The target was an aminopeptidase from Deinococcus.

Target sequence: MSKVLASTQLPDGTTLSFDAGFDPPLNIHFLDVYREGQEDPVFESLFHHPGGRFAYSIADLTADVTRLAGRPLPELTAAIIALGPVPNEVRDLGRL

Starting nanobody, numbered sequentially along the chain: EVQLVESGGGLVQPGRSLTLSCAASGFTVITTELGWYRQAPGKQRELVAAIRRENIVYADSVKGRFTISRDNAKNSIYLQMNSLRPEDTALYYCAAYLRLAPDGYYWGQGTQVTVSS

Backbone model:
């Protein structure tokens, strides 16, 4: 599994952290979003798509990022698309 | 360290039931995303069911037949498989998503389920 890490600050001062990427063995994109200081994620694409969906696309991911961050994060989605064939790659984009 | 040990696989006739177990160590199961995955020969690995706290998801192909459960005292998850079909034949894996792990997932060794008509 390869993933991209990023964070952004919301207008209220809250920091969200994004763990996102593609898992070739499962053939799915994923998105987990954490609020700073919380152990549990505030969003998990695995559980938060209705009907137990397993075909979480880059378009679905982009929409959820935009909704949760309150704006698009094009650097994040571009990095996910650019993930190469190297397994278990982690790219940290830092604060966006 | 982190360990996942599956058990309970076997050869069963269509229409019968089987229970898979996954014993976890090195982390607490209640707060961790844990799931059952399966891979048939020549096919991609697919999610069967996953659980974290009160959230549960099932693959459409197993809804109403399979039930995932968790026993916090035994630090284990289970998969009750009812009304088994030949297409359920696969190697079944227990897996945990651990955010701090470099590759995100730890996998068990797998347990074979064979449904033979």
């Amino acid at each position: 599994m390869s993933k991209v890490l990023a964070s952004t600050q919301l207008p209220d001062g809250t920091t969200l952290s994004f763990d996102a990427g593609f898992d070739p063995p499962l053939n799915i994109h994923f998105l987990d979003v954490y609020r700073e200081g919380q152990e549990d994620p505030v969003f998990e694409s695995l559980f938060h798509h209705p009907g137990g969906r397993f075909a979480y696309s880059i378009a679905d991911l982009t929409a959820d990022v935009t909704r949760l961050a309150g704006r698009p994060l094009p650097e994040l989605t571009a990095a996910i698309i650019a993930l190469g064939p190297v397994p278990n790659e982690v790219r940290d984009l830092g604060r966006l | 360290e982190v360990q996942l040990v599956e058990s309970g696989g076997g050869l069963v006739q269509p229409g019968r039931s089987l229970t898979l177990s996954c014993a976890a160590s090195g982390f607490t199961v209640i707060t961790t995303e844990l799931g059952w995955y399966r891979q048939a020969p020549g096919k991609q690995r697919e999610l069967v069911a996953a659980i974290r706290r009160e959230n549960i998801v099932y693959a459409d192909s197993v809804k109403g037949r399979f039930t995932i459960s968790r026993d916090n005292a035994k630090n284990s998850i289970y998969l009750q498989m009812n009304s088994l079909r030949p297409e359920d034949t696969a190697l079944y894996y227990c897996a945990a998503y651990l955010r701090l792990a470099p590759d995100g997932y730890y996998w068990g060794q797998g347990t074979q389920v064979t449904v033979s008509s």

All structures and outcomes described here were computed, and none was confirmed by experiment.

## Gly104Asn

The predicted verdict on Gly104Asn in the binder was improved binding. Glycine at this CDR3 position had only grazed the target's Met1, whereas asparagine packed against it, so the added side chain probably filled some unused space. This mutant became the template, the design on which further edits were made.

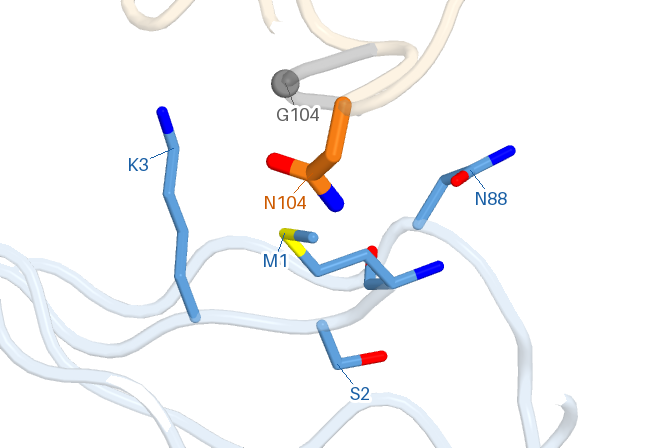
Gly104Asn near target Met1, Lys3 and Asn88, with the old residue in gray, the new in orange and the target's residues in blue. In every panel, a dashed line is a polar contact in that particular model; the text follows the consensus of the predictions, so the two can differ.

## Asn55Trp + Arg99Asp

With Asn55Trp + Arg99Asp, predicted binding fell sharply. In the template, Asn55 of CDR2 rested on target Phe47, while Arg99 of CDR3 formed a salt bridge with target Asp19 and contacted Lys3 and Tyr34. The mutant could not be placed reliably and was dropped. Repulsion from Asp19 or crowding by the tryptophan could each have been responsible.

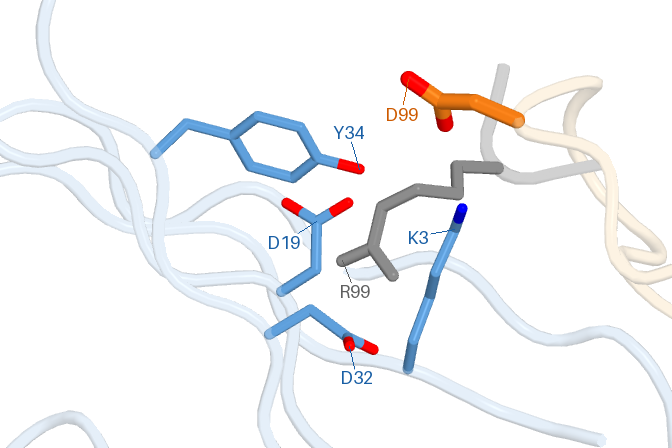
Arg99Asp laid onto the template's pose, near target Lys3, Asp19, Asp32 and Tyr34.

## Glu33Arg

For the binder carrying Glu33Arg, modeled association was strongly favored over that of the template. In the starting design, this CDR1 glutamate had sat near the like charge of target Glu44. Arginine kept the packing against target Leu46 and Phe47 and added salt bridges to Asp32 and Glu44, apparently turning repulsion into attraction. The edit was carried forward.

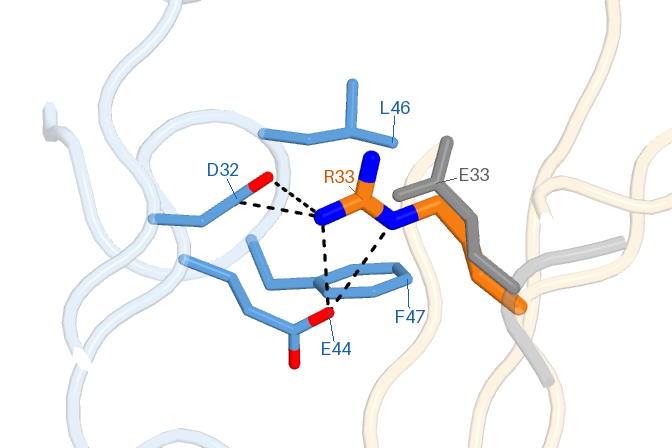
Glu33Arg with target Asp32, Glu44, Leu46 and Phe47.

## Ile30Ser

Judged against the template, Ile30Ser conferred essentially no change in predicted binding. Neither side chain at this CDR1 position made steady contact with the target, which may explain the indifference to size and polarity. The template was retained.

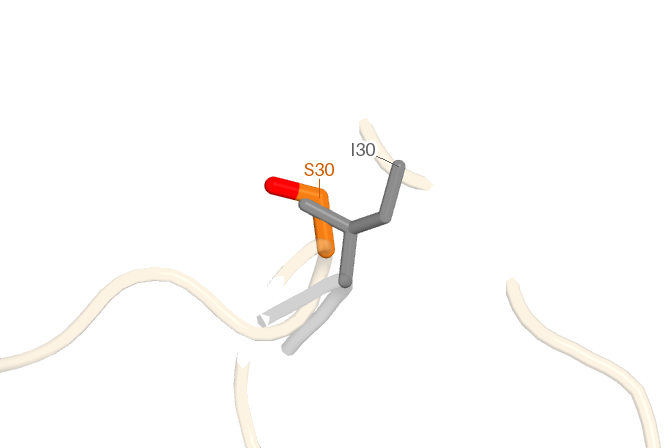
Ile30Ser, with no target residue close enough to draw.

## Arg53Pro + Asn104Asp

Modeling suggested that Arg53Pro + Asn104Asp greatly loosened binding. The edits removed a CDR2 salt bridge to target Asp40 and put a negative charge where asparagine had packed against target Met1. Proline might also have distorted the loop, but no dependable complex emerged, and the effects could not be separated. Neither edit was kept.

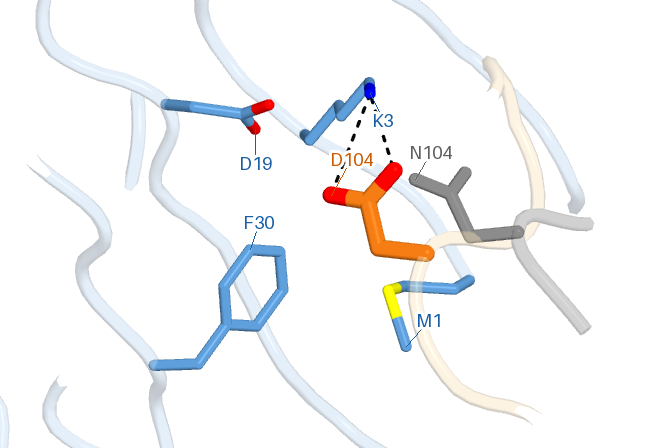
Asn104Asp near target Met1, Lys3, Asp19 and Phe30.

## Thr31Ser + Leu98Phe

The Thr31Ser + Leu98Phe mutant looked like an improvement in the prediction and became the template. Position 31 in CDR1 traded a faint contact with target Glu39 for one with Asp40, and position 98 in CDR3 had no steady partner before or after. The binder's Arg53 also lost its packing against Asp40. These contacts did not explain the gain.

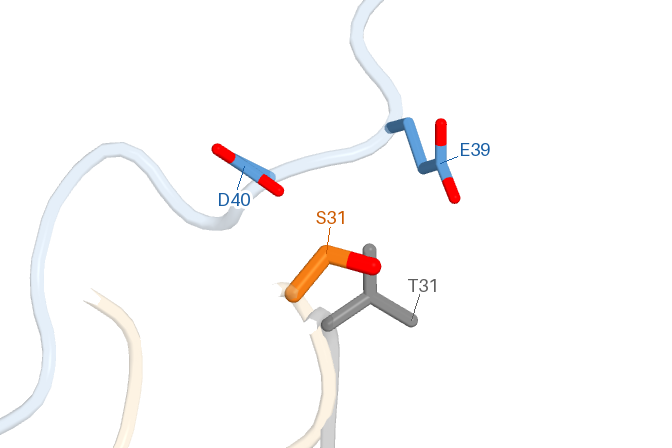
Thr31Ser beside target Glu39 and Asp40.

## Val29Ile

The computed verdict on Val29Ile was that binding held steady. Neither residue at this CDR1 position engaged the target consistently. Elsewhere, the binder's Tyr97 gained packing against target Met1, while its Asp103 lost a hydrogen bond to the Met1 backbone. The edit was not adopted.

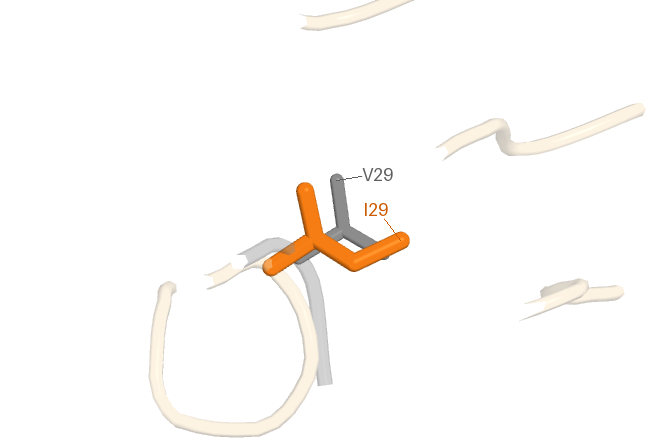
Val29Ile, with no target residue within drawing range.

## Ile30Arg + Phe98Leu + Leu100Ser

With Ile30Arg + Phe98Leu + Leu100Ser, predicted binding stayed about where it was. None of these loop positions held a steady target contact in either design. Target Asp32 exchanged a salt bridge with the binder's Arg33 for a hydrogen bond with the binder's Tyr97, changes that may have offset each other. The template stood.

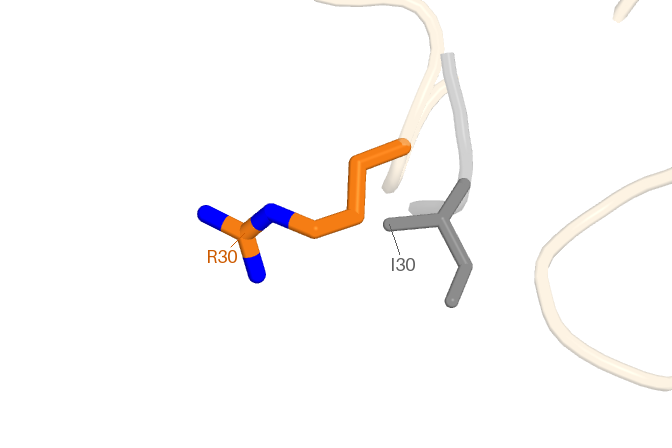
Ile30Arg, with no target residue near enough to show.

## Arg52Gln + Asn55Val

For the binder carrying Arg52Gln + Asn55Val, predicted association was strongly disfavored relative to the template. Arg52 in CDR2 had bridged target Asp40 and Glu44 while lying against Pro41 and Phe47, and the binder's Asn55 had also touched Phe47. Neutral glutamine cannot form those salt bridges, a plausible cause of the loss, although the valine may have contributed. The mutant had no reliable binding geometry and was set aside.

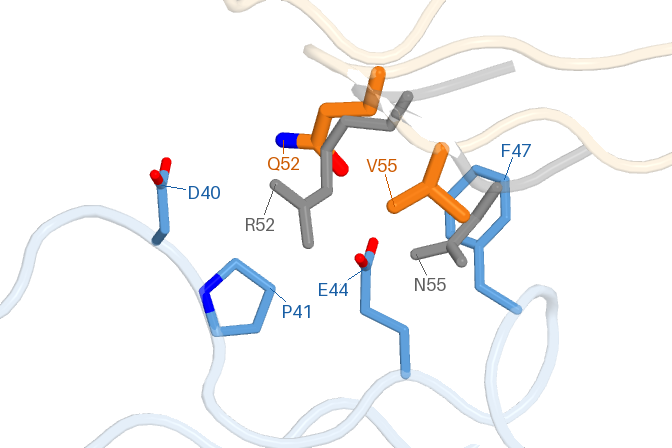
Arg52Gln + Asn55Val with target Asp40, Pro41, Glu44 and Phe47.

## Tyr97Ile

Judged against the template, Tyr97Ile conferred much weaker predicted binding and was rejected. The CDR3 tyrosine had lightly brushed target Met1, Lys3, Asp32 and Tyr34, whereas isoleucine reached none of them steadily. The binder's Arg99 also left target Asp19 and Tyr34 for Phe30 and Asp32. A long side chain at 97 may therefore have helped to organize its neighbors.

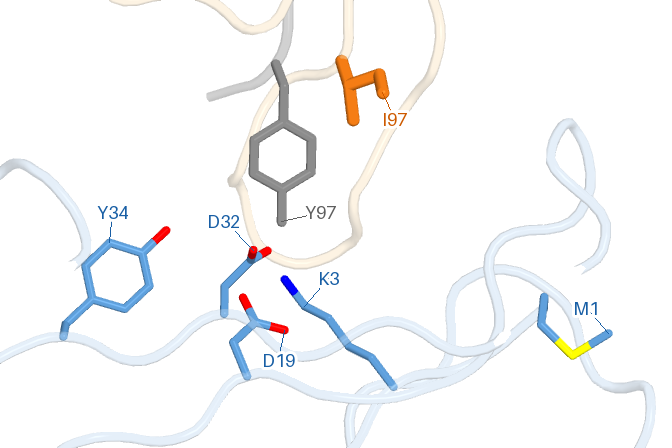
Tyr97Ile among target Met1, Lys3, Asp19, Asp32 and Tyr34.

## Arg33Tyr

The calculations suggested that Arg33Tyr loosened binding severely. Arginine had paired with target Asp32 and Glu44 and packed against Leu46. Tyrosine offered a surface for packing but no positive charge, which this acidic patch seemed to need. No trustworthy pose was found, and Arg33 stayed.

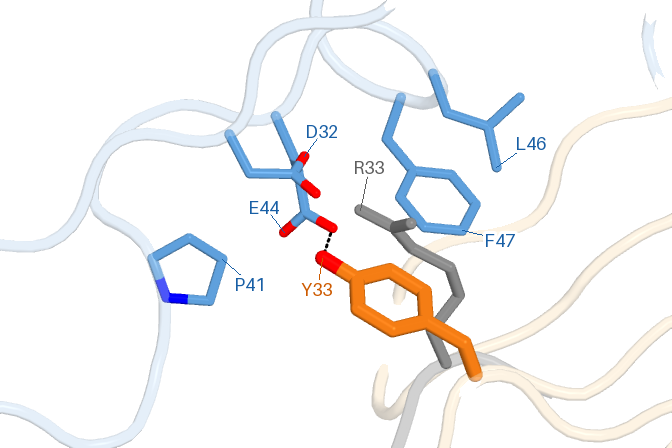
Arg33Tyr near target Asp32, Glu44, Leu46 and Phe47.

## Arg99Lys

The Arg99Lys mutant looked like a step backward in predicted binding. Lysine still packed against target Tyr34 and made a backbone hydrogen bond with Lys3, but the salt bridge and packing with target Asp19 were gone. Charge alone appeared insufficient, perhaps because arginine's longer reach and broad guanidinium group suited that carboxylate better. The template kept Arg99.

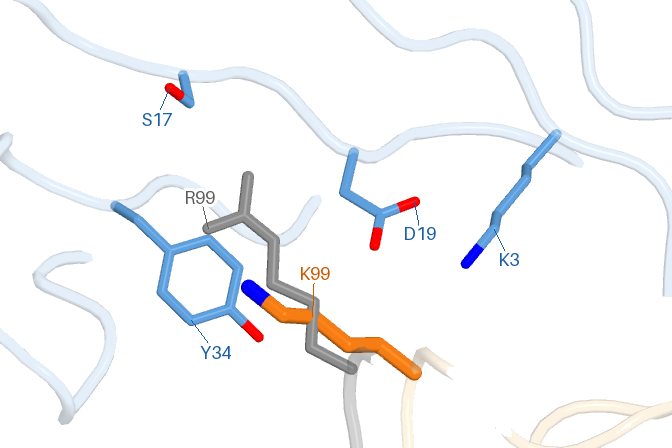
Arg99Lys with target Lys3, Ser17, Asp19 and Tyr34.

## Ile30Ser + Tyr97Arg + Ala101Ser

For Ile30Ser + Tyr97Arg + Ala101Ser, the predicted verdict was improved binding. Arg97 replaced the tyrosine's light contacts with salt bridges to Asp23 and Asp32 on the target's strands, and the binder's Arg33 also gained a bridge to Asp23. Positions 30 and 101 had no steady contacts before or after. Arginine was thus the likeliest contributor, though it was never tested alone. All three edits entered the template.

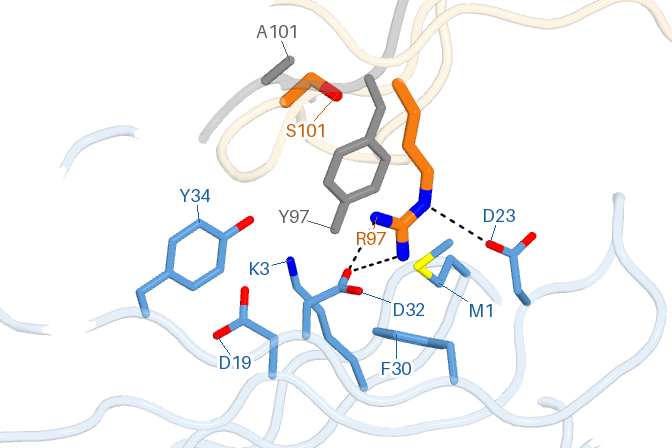
Tyr97Arg + Ala101Ser with nearby target residues, including Asp19, Asp23, Phe30 and Asp32.

## Arg33Thr + Asp103Lys

With Arg33Thr + Asp103Lys, computed binding went down. Threonine kept contact with target Phe47 but offered only a hydrogen bond to Glu44 in place of salt bridges to Asp23 and Glu44. In CDR3, Lys103 lost the aspartate's faint contacts with target Met1 and Asn88. The binder shifted, bringing its framework Gln44 against target Pro24, Pro25 and Leu26. The lost charge pairing was a plausible cause, though not an isolated one, and both edits were discarded.

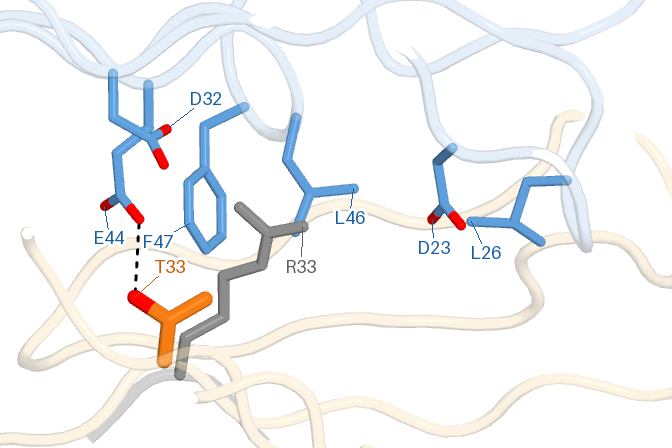
Arg33Thr near target Asp23, Asp32, Glu44, Leu46 and Phe47.

## Tyr105Ile

For the binder carrying Tyr105Ile, modeled association was heavily disfavored relative to the template. This CDR3 tyrosine had lain against target Met1, Asp23 and Pro25 and formed a hydrogen bond to Asp23. Isoleucine retained only Met1. The binder also lost the Arg33 bridge to Asp23 and the packing of its framework Tyr37 and Leu47 against target Pro25 and Leu26. The edit was not kept.

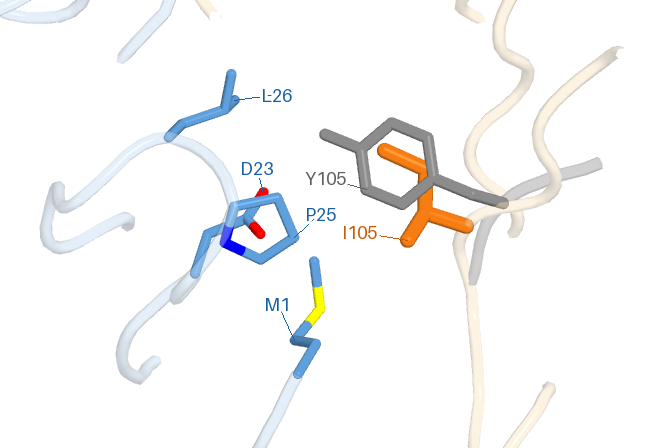
Tyr105Ile with target Met1, Asp23, Pro25 and Leu26.

## Tyr105Val

Judged against the template, Tyr105Val conferred greatly diminished predicted binding. Valine likewise touched only target Met1, and the same Arg33 and framework contacts disappeared. The two branched aliphatic replacements together suggested that tyrosine's ring and hydroxyl supported a wider stretch of the interface than hydrophobicity alone could. Tyr105 remained.

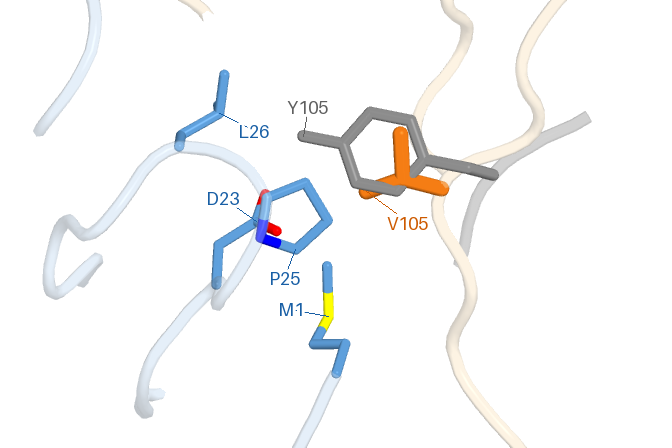
Tyr105Val with target Met1, Asp23, Pro25 and Leu26.

## Arg97Tyr + Asp103Ser

The modeled complex suggested that Arg97Tyr + Asp103Ser loosened binding. The restored tyrosine packed against target Met1 but gave up the salt bridges to Asp23 and Asp32, and the binder's Arg33 lost its hold on target Asp23 and Leu46. Ser103 skimmed target Met1 and Asn88 much as aspartate had. This again pointed toward arginine at 97, without excluding an effect at 103. The template was unchanged.

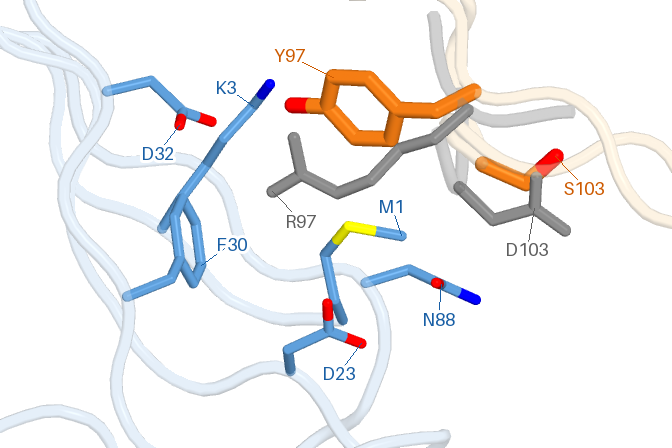
Arg97Tyr + Asp103Ser near target Met1, Asp23, Asp32 and Asn88.

## The resulting design

The best design carried Ile30Ser + Thr31Ser + Glu33Arg + Tyr97Arg + Leu98Phe + Ala101Ser + Gly104Asn. It was predicted to bind far better than the starting nanobody, through a confidently modeled interface.

Final sequence: EVQLVESGGGLVQPGRSLTLSCAASGFTVSSTRLGWYRQAPGKQRELVAAIRRENIVYADSVKGRFTISRDNAKNSIYLQMNSLRPEDTALYYCAARFRLSPDNYYWGQGTQVTVSS

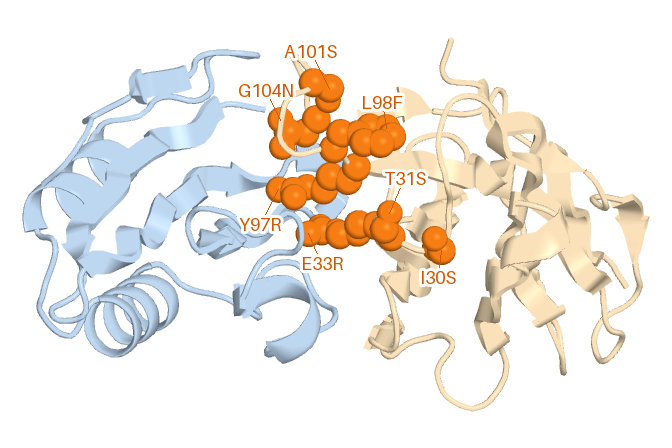
The whole final complex, with the target in pale blue, the binder in pale orange and the side chains that differ from the start as orange spheres.

The predictions favored a binder that met the target's acidic surface with arginines. Arg33 paired with target Asp23 and Glu44, Arg52 with Asp40 and Glu44, Arg53 with Asp40, Arg97 with Asp23 and Asp32, and Arg99 with Asp19. Single edits supported arginine at 33 and 99, whereas the case for 52, 53 and 97 rested on contacts and combined edits.

Around these charges, the models favored tyrosine at binder position 105, spanning target Met1, Asp23 and Pro25, and asparagine over glycine at 104, against target Met1 and Lys3. The binder's Asn55 and Val57 covered target Phe47, while its framework Tyr37, Leu47 and Trp107 covered target Pro25 and Leu26. Binder positions 29 and 30, which made no steady contact, tolerated the changes tried.

The predictions argued against an acidic or neutral residue at 33, against short branched side chains at 97 or 105, and against giving up a salt-bridging arginine, which at position 99 even lysine did not adequately replace.